# A nanobody interface with an actinomycete isochorismatase

The target is an isochorismatase from Actinomycetes, possibly a single domain of it: MNSHEVIRTEVAQVLSLRPEEIGDDHNLADLGMTSMELMGLVNRWRKRGLRVSFDTLVEKPTLAAWVDHLEAVS

The starting binder is a 120-residue nanobody: QVQLQESGGGLVQPGGSLRLSCTASESTADIIFMGWYRQISGKERELVARIEFINSMADYSDSVKGRFTITRDNTKNTVYLQMNSLKRGDTAVYYCNAWIQSRGRFERIWGQGTQVTVSS

Folding the sequences together gives this model.
């Protein structure tokens, strides 16, 4: 399973966008992600056993950076 | 504009305790996390403790787990760090840190830092 595409789909669902509407370098807060939605994603990923670093996600809130982080802590 | 006001640092003997506090100025911004990082002389800043405002979940670095406790005052934008069983290796500048969302953007805010010195 392509982790990049899975993560893109999860982010798109939260934002009510199609996956292709999210570029790798778009700022996800600019696309409308709220702190509540971000924490929802973090909680889901933590439930899957990922050691998600919240600081890393908010420092670079882009799909590319989040994919890199999530793959590193898988 | 959110600002952080820290207090509670100082000089203490090994085995002693200190309590740090940090208050975020009133704002319409949503606070996501508040907590502390520290900078030990000659090293990069490292996480000490933080608490999520939405879930009230606290995270600690391994080096302080069991000795430090972070809590928040639910009626204010204030967090406290209770630091027990202090060791010389805890000597550092401690920086209050917050992540907020303001006008659609995630922003990190730092305090000015407070010195904690553990020395006999």
């Amino acid at each position: 399973m392509n982790s990049h595409e899975v993560i893109r789909t999860e982010v798109a669902q939260v934002l009510s966008l199609r996956p292709e509407e999210i570029g790798d370098d778009h700022n996800l807060a600019d696309l409308g992600m709220t702190s509540m939605e971000l924490m929802g994603l973090v909680n889901r990923w933590r439930k899957r056993g990922l050691r998600v670093s919240f600081d890393t996600l908010v420092e670079k809130p882009t799909l590319a950076a989040w994919v890199d982080h999530l793959e590193a802590v898988s | 504009q959110v600002q952080l006001q820290e207090s509670g640092g100082g000089l203490v003997q090994p085995g002693g305790s200190l309590r740090l506090s940090c208050t975020a100025s009133e704002s319409t911004a949503d606070i996501i996390f508040m907590g502390w990082y520290r900078q030990i002389s000659g090293k990069e800043r490292e996480l000490v403790a933080r608490i999520e405002f939405i879930n009230s979940m606290a995270d600690y670095s391994d080096s302080v787990k069991g000795r430090f406790t972070i809590t928040r005052d639910n009626t204010k934008n204030t967090v406290y760090l209770q630091m027990n069983s202090l060791k010389r290796g805890d000597t550092a500048v401690y920086y209050c840190n917050a992540w907020i969302q303001s006008r659609g953007r995630f922003e990190r805010i730092w305090g000015q830092g407070t010195q904690v010195t553990v020395s006999s």

## The binding site

Numbering is sequential along each chain, not an antibody scheme, and residues are the binder's unless assigned to the target. Every structure and binding outcome here is computed, not measured.

The site is largely helical. In CDR1, Ile32 and Phe33 rest against target Phe54. In CDR2, Ile54 covers target Met36 and Met39, while Arg50 and Glu52 form salt bridges with target Asp55 and Arg46, respectively. CDR3 sets Trp99 and Phe106 around target Val58, and pairs Arg105 and Arg108 with target Asp30 and Glu59.

Each variant is compared with its parent, the best design so far, and its edits carry forward only if it becomes the parent.

## CDR2 and the charged contacts

With p.Phe33Ile/p.Met57Glu/p.Phe106Met, the modelled interface deteriorates. In the parent, Phe33 meets target Phe54, Met57 lies against target Arg46, and Phe106 sits among target Ala29, Leu38, Val58 and Pro61. The variant cannot be placed reliably, so lost aromatic packing is only a possible cause.

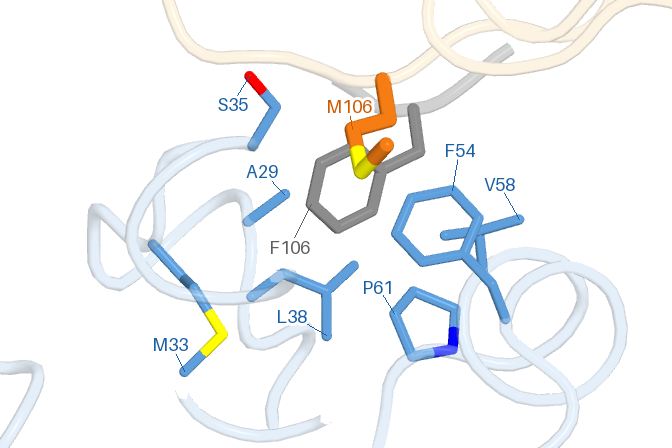
The p.Phe106Met edit near target Leu38, Val58 and Pro61, with the old side chain gray, the new one orange and target residues blue. Only one of the repeated predictions is pictured each time, with dashes for its possible hydrogen bonds; the description keeps to bonds found in a majority of the models.

The variant p.Glu52Arg/p.Ile54Ser/p.Arg105Asn is a far poorer predicted binder. Its pose is uncertain, but Arg52 would face the like charge of target Arg46, serine offers the target methionines little hydrophobic surface, and Asn105 cannot form a salt bridge.

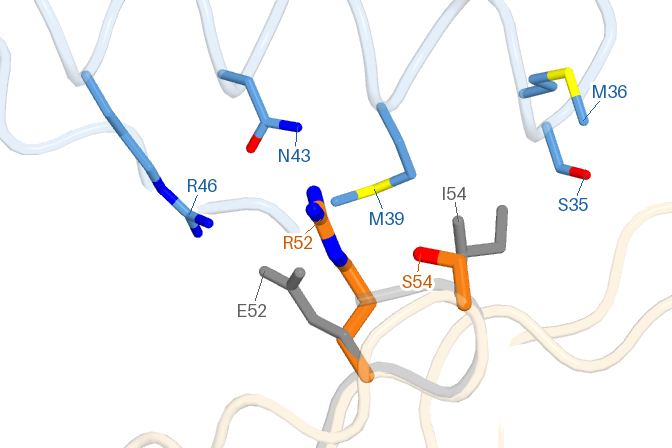
The p.Glu52Arg/p.Ile54Ser edits, overlaid on the parent's pose, with target Met36, Met39 and Arg46.

For p.Asp30Thr/p.Glu52Ser/p.Arg105Gln, the predicted effect is negative. The binder's Asp30, in CDR1, only grazes target Ser35, while the other edits remove the charges paired with target Arg46 and Asp30. No dependable pose emerges, and no single edit can be blamed.

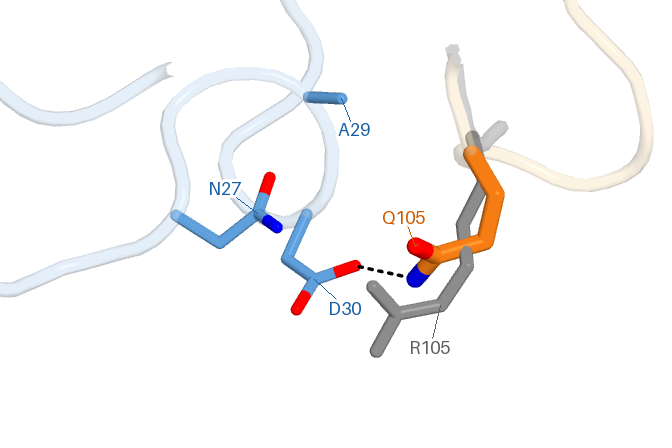
The p.Arg105Gln edit with target Asn27, Ala29 and Asp30.

A nanobody carrying p.Arg50Lys/p.Asp59Tyr/p.Gly104Asn is less likely to bind, by the model. In the parent, Asp59 in CDR2 has no stable partner, and Gly104 in CDR3 skims target Ala29 and Asp30. Lysine may fit target Asp55 less well than arginine's broad guanidinium group, but the new contacts are unresolved.

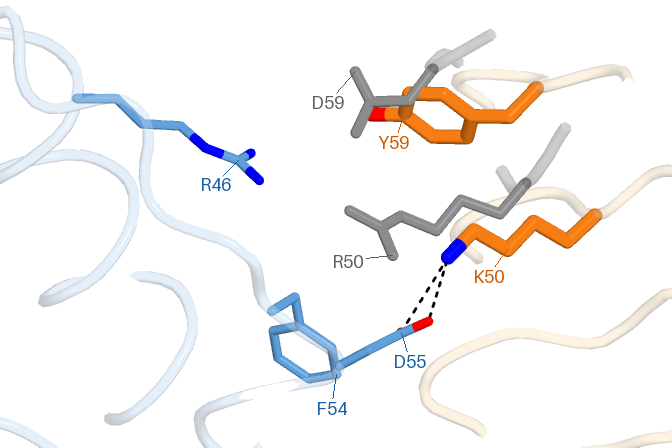
The p.Arg50Lys/p.Asp59Tyr edits with target Arg46, Phe54 and Asp55.

## CDR3 and the surface around target Val58

With p.Ser102Tyr/p.Arg105Gln/p.Arg108Gln, the modelled interface improves, and this variant becomes the parent. Gln105 holds target Asp30 by a hydrogen bond instead of a salt bridge, Gln108 lets go of target Glu59, and position 102 makes no lasting contact before or after. These salt bridges appear dispensable, although the contacts do not explain the gain.

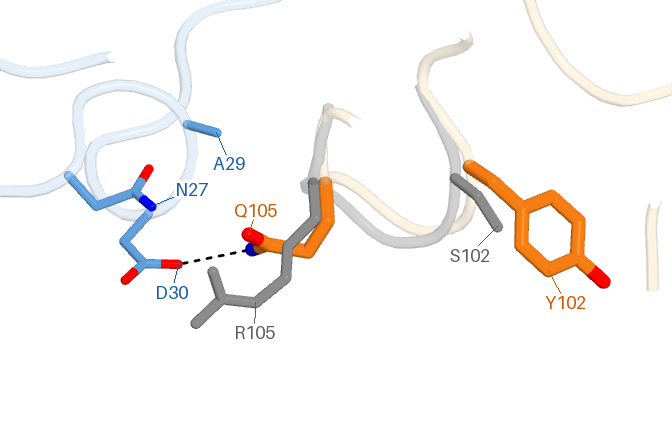
The p.Ser102Tyr/p.Arg105Gln edits with target Asn27, Ala29 and Asp30.

The variant p.Met34Leu/p.Glu52Ser/p.Phe106Trp is a far better predicted binder and becomes the parent. Trp106 keeps the phenylalanine's partners and also reaches target Met33 and Trp66. Ser52 gives up target Arg46 and Phe54 and only brushes target Met39, while position 34 in CDR1 stays out of the interface.

Elsewhere, framework Tyr37 gains a hydrogen bond to target Asp55, and Phe33 trades target Asp55 and Val58 for target Met39. The larger indole plausibly fills the hydrophobic patch more completely, though its contribution is not isolated.

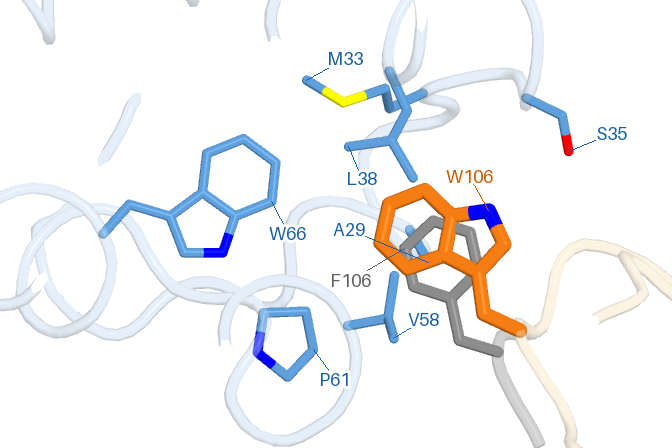
The p.Phe106Trp edit with target Met33, Leu38, Val58, Pro61 and Trp66.

## CDR2 along target Met39 to Arg46

The predicted effect of p.Ala58Thr is positive, making this the new parent. Neither side chain engages the target, but neighbouring Met57 now reaches target Val42. The β-branched threonine may act indirectly by favouring an extended backbone.

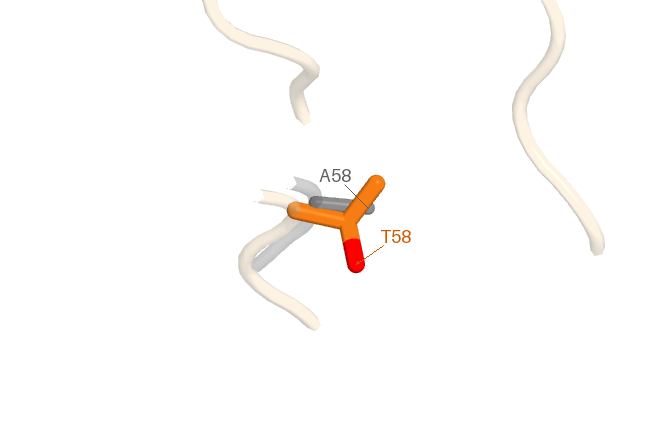
The p.Ala58Thr edit, with no target residue near enough to draw.

At the same position, p.Thr58Pro is far inferior by the score. Residue 58 still has no partner, yet Ile32 and Met57 lose target Met39 and Arg50 loses target Phe54, although Trp106 gains a hydrogen bond to target Ser35. Proline, rigid and lacking an amide hydrogen, probably distorts the backbone supporting CDR2.

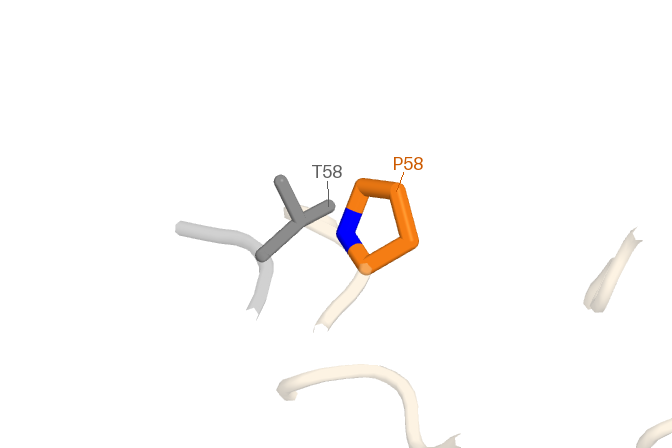
The p.Thr58Pro edit, with no target residue within drawing range.

With p.Thr28Ile/p.Asn55Asp/p.Met57Glu, the modelled interface deteriorates. Position 28 in CDR1 remains uninvolved, and the binder's Asp55 turns a glancing contact with target Asn43 into a hydrogen bond. Glu57, however, abandons methionine's packing against target Met39, Val42, Asn43 and Arg46, suggesting that a carboxylate suits this partly hydrophobic surface poorly.

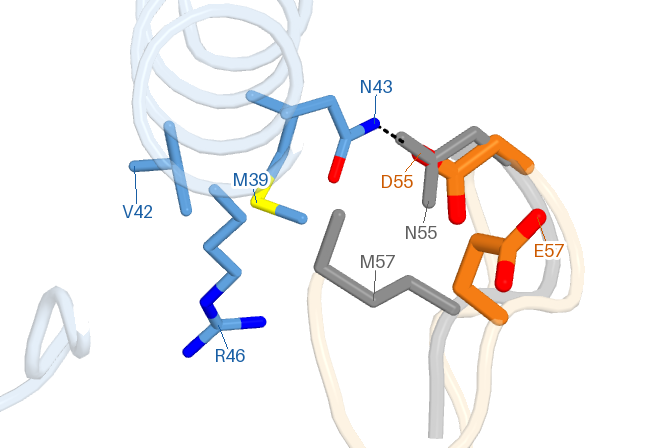
The p.Asn55Asp/p.Met57Glu edits with target Met39, Val42, Asn43 and Arg46.

The variant p.Asn55Arg/p.Met57Ile/p.Gln108Glu is much less likely to bind, by the model. Without a trustworthy pose, the reasons are conjectural. Arginine may crowd target Met39 and Asn43, isoleucine lacks methionine's reach, and Glu108 would bring negative charge near target Asp55.

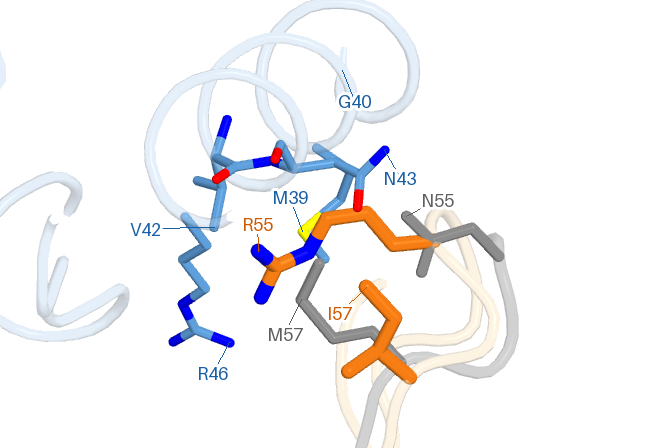
The p.Asn55Arg/p.Met57Ile edits, overlaid on the parent's pose, with target Met39, Val42, Asn43 and Arg46.

## Aromatic and polar contacts across the loops

For p.Met57His/p.Trp99Asn/p.Gln105Tyr, the predicted effect is strongly negative. The parent's Trp99 spans target Phe54, Asp55, Val58 and Glu59, a surface asparagine is probably too small to cover. Met57's packing and Gln105's hydrogen bond are also at stake, and the variant's placement is unclear.

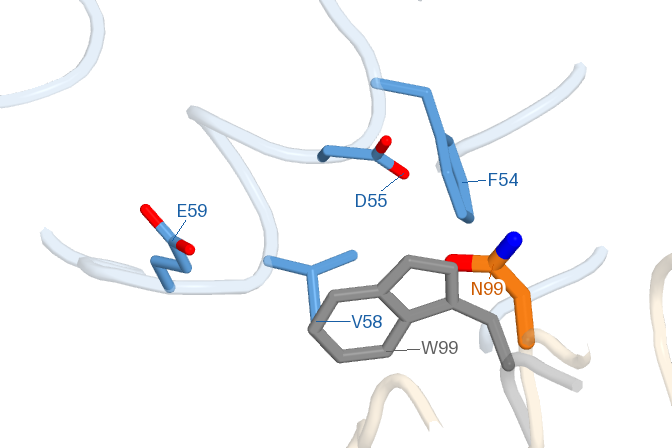
The p.Trp99Asn edit with target Phe54, Asp55, Val58 and Glu59.

Combining p.Phe33Ile/p.Asn55Tyr/p.Gln105Glu gives a much poorer predicted binder. Position 33 loses the ring that lay against target Met39 and Phe54, Tyr55 adds bulk near target Asn43, and Glu105 could repel target Asp30. No reliable complex is available to separate these possibilities.

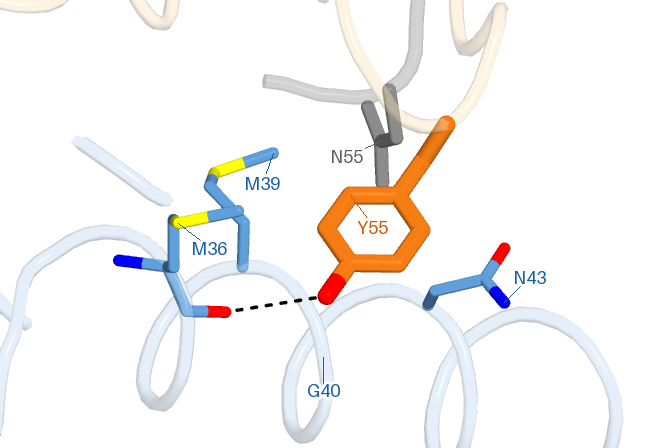
The p.Asn55Tyr edit with target Met36, Met39, Gly40 and Asn43.

The single CDR3 edit p.Gln101Ile is inferior by the score. Gln101 hydrogen-bonds to the backbone of target Met33 and Ser35, whereas isoleucine merely rests against target Thr34 and Ser35. The bond from Gln105 to target Asp30 also disappears. The amide at 101 therefore seems to anchor the loop in a way that hydrophobic contact cannot.

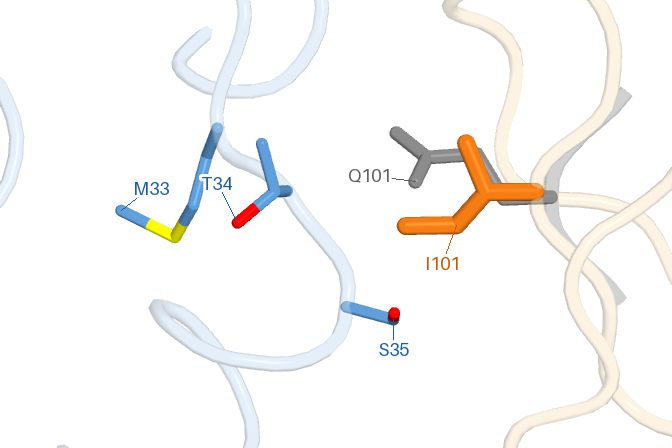
The p.Gln101Ile edit with target Met33, Thr34 and Ser35.

With p.Asn55Arg/p.Met57Ile/p.Trp106Phe, the modelled interface deteriorates sharply. The pose is unresolved, but phenylalanine would presumably forfeit target Met33 and Trp66. The same CDR2 pair accompanies a large decline above, so the smaller ring need not be the main cause.

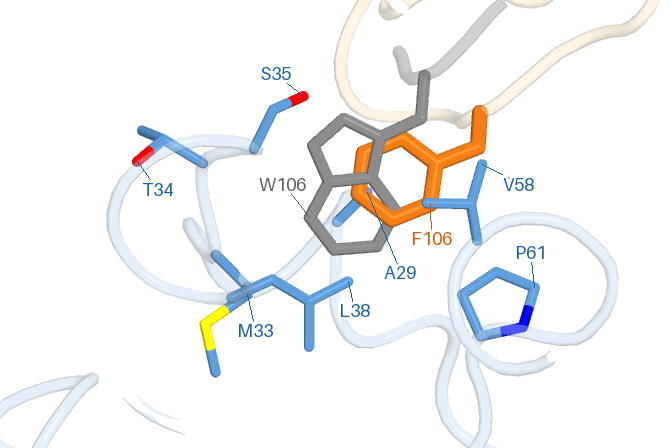
The p.Trp106Phe edit with target Ala29, Met33, Leu38, Val58 and Pro61.

The variant p.Met57Tyr/p.Asp59Glu/p.Trp99Ile is far less likely to bind, by the model. The binder's Glu59 preserves the salt bridge that Asp59 makes to target Arg46 in this parent. Tyr57 exchanges broad packing for a hydrogen bond to that arginine, and Ile99 retains only target Phe54 and Val58. Ile54 also loses target Met39, so reduced packing is a likely explanation.

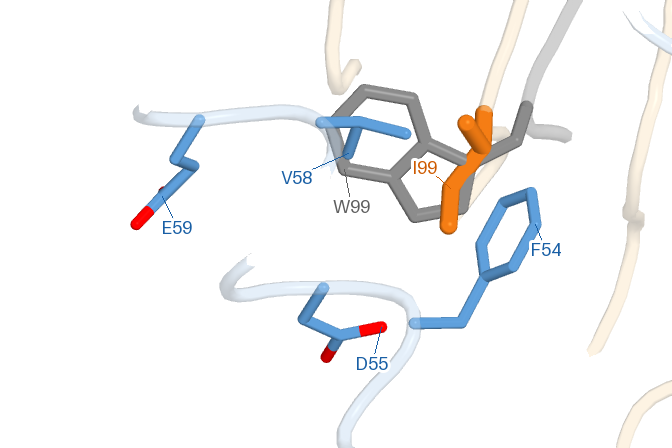
The p.Trp99Ile edit with target Phe54, Asp55, Val58 and Glu59.

The predicted effect of p.Asp59Gln/p.Trp99Val/p.Trp106Ile is strongly negative. The charge facing target Arg46 is removed, and smaller aliphatic groups replace the indoles around target Val58. They probably leave that surface poorly covered, although no credible pose confirms this.

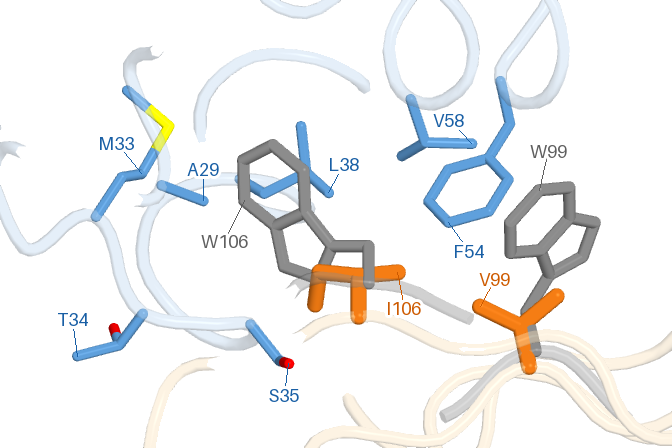
The p.Trp99Val/p.Trp106Ile edits, overlaid on the parent's pose, with target Met33, Leu38, Phe54 and Val58.

## The interface as a whole

The best design carries p.Met34Leu/p.Glu52Ser/p.Ala58Thr/p.Ser102Tyr/p.Arg105Gln/p.Phe106Trp/p.Arg108Gln. It is a far better predicted binder than the start, with a confidently modelled interface.

Its sequence is: QVQLQESGGGLVQPGGSLRLSCTASESTADIIFLGWYRQISGKERELVARISFINSMTDYSDSVKGRFTITRDNTKNTVYLQMNSLKRGDTAVYYCNAWIQYRGQWEQIWGQGTQVTVSS

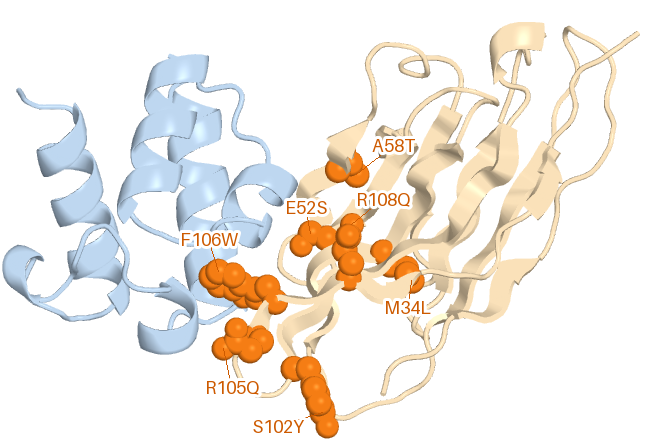
The final complex, with the target pale blue, the binder pale orange and side chains that differ from the start as orange spheres.

The predictions favour broad hydrophobic coverage: tryptophans at 99 and 106 around target Val58, Ile32 and Phe33 on target Met39 and Phe54, Ile54 on target Met36 and Met39, and a flexible Met57 reaching target Val42, apparently supported by Thr58. Polar groups complete the fit, with Gln101 on the target backbone, Gln105 at target Asp30, Tyr37 and Arg50 at target Asp55, and Asp59 at target Arg46. The starting salt bridges from 52, 105 and 108 appear unnecessary.

Single edits argue against proline at 58 and isoleucine at 101. Less certainly, because the edits come in combination, the predictions also disfavour smaller side chains at 33, 99 and 106, bulky ones at 55, replacement of Met57, and acidic residues at 105 or 108 near the target's own carboxylates.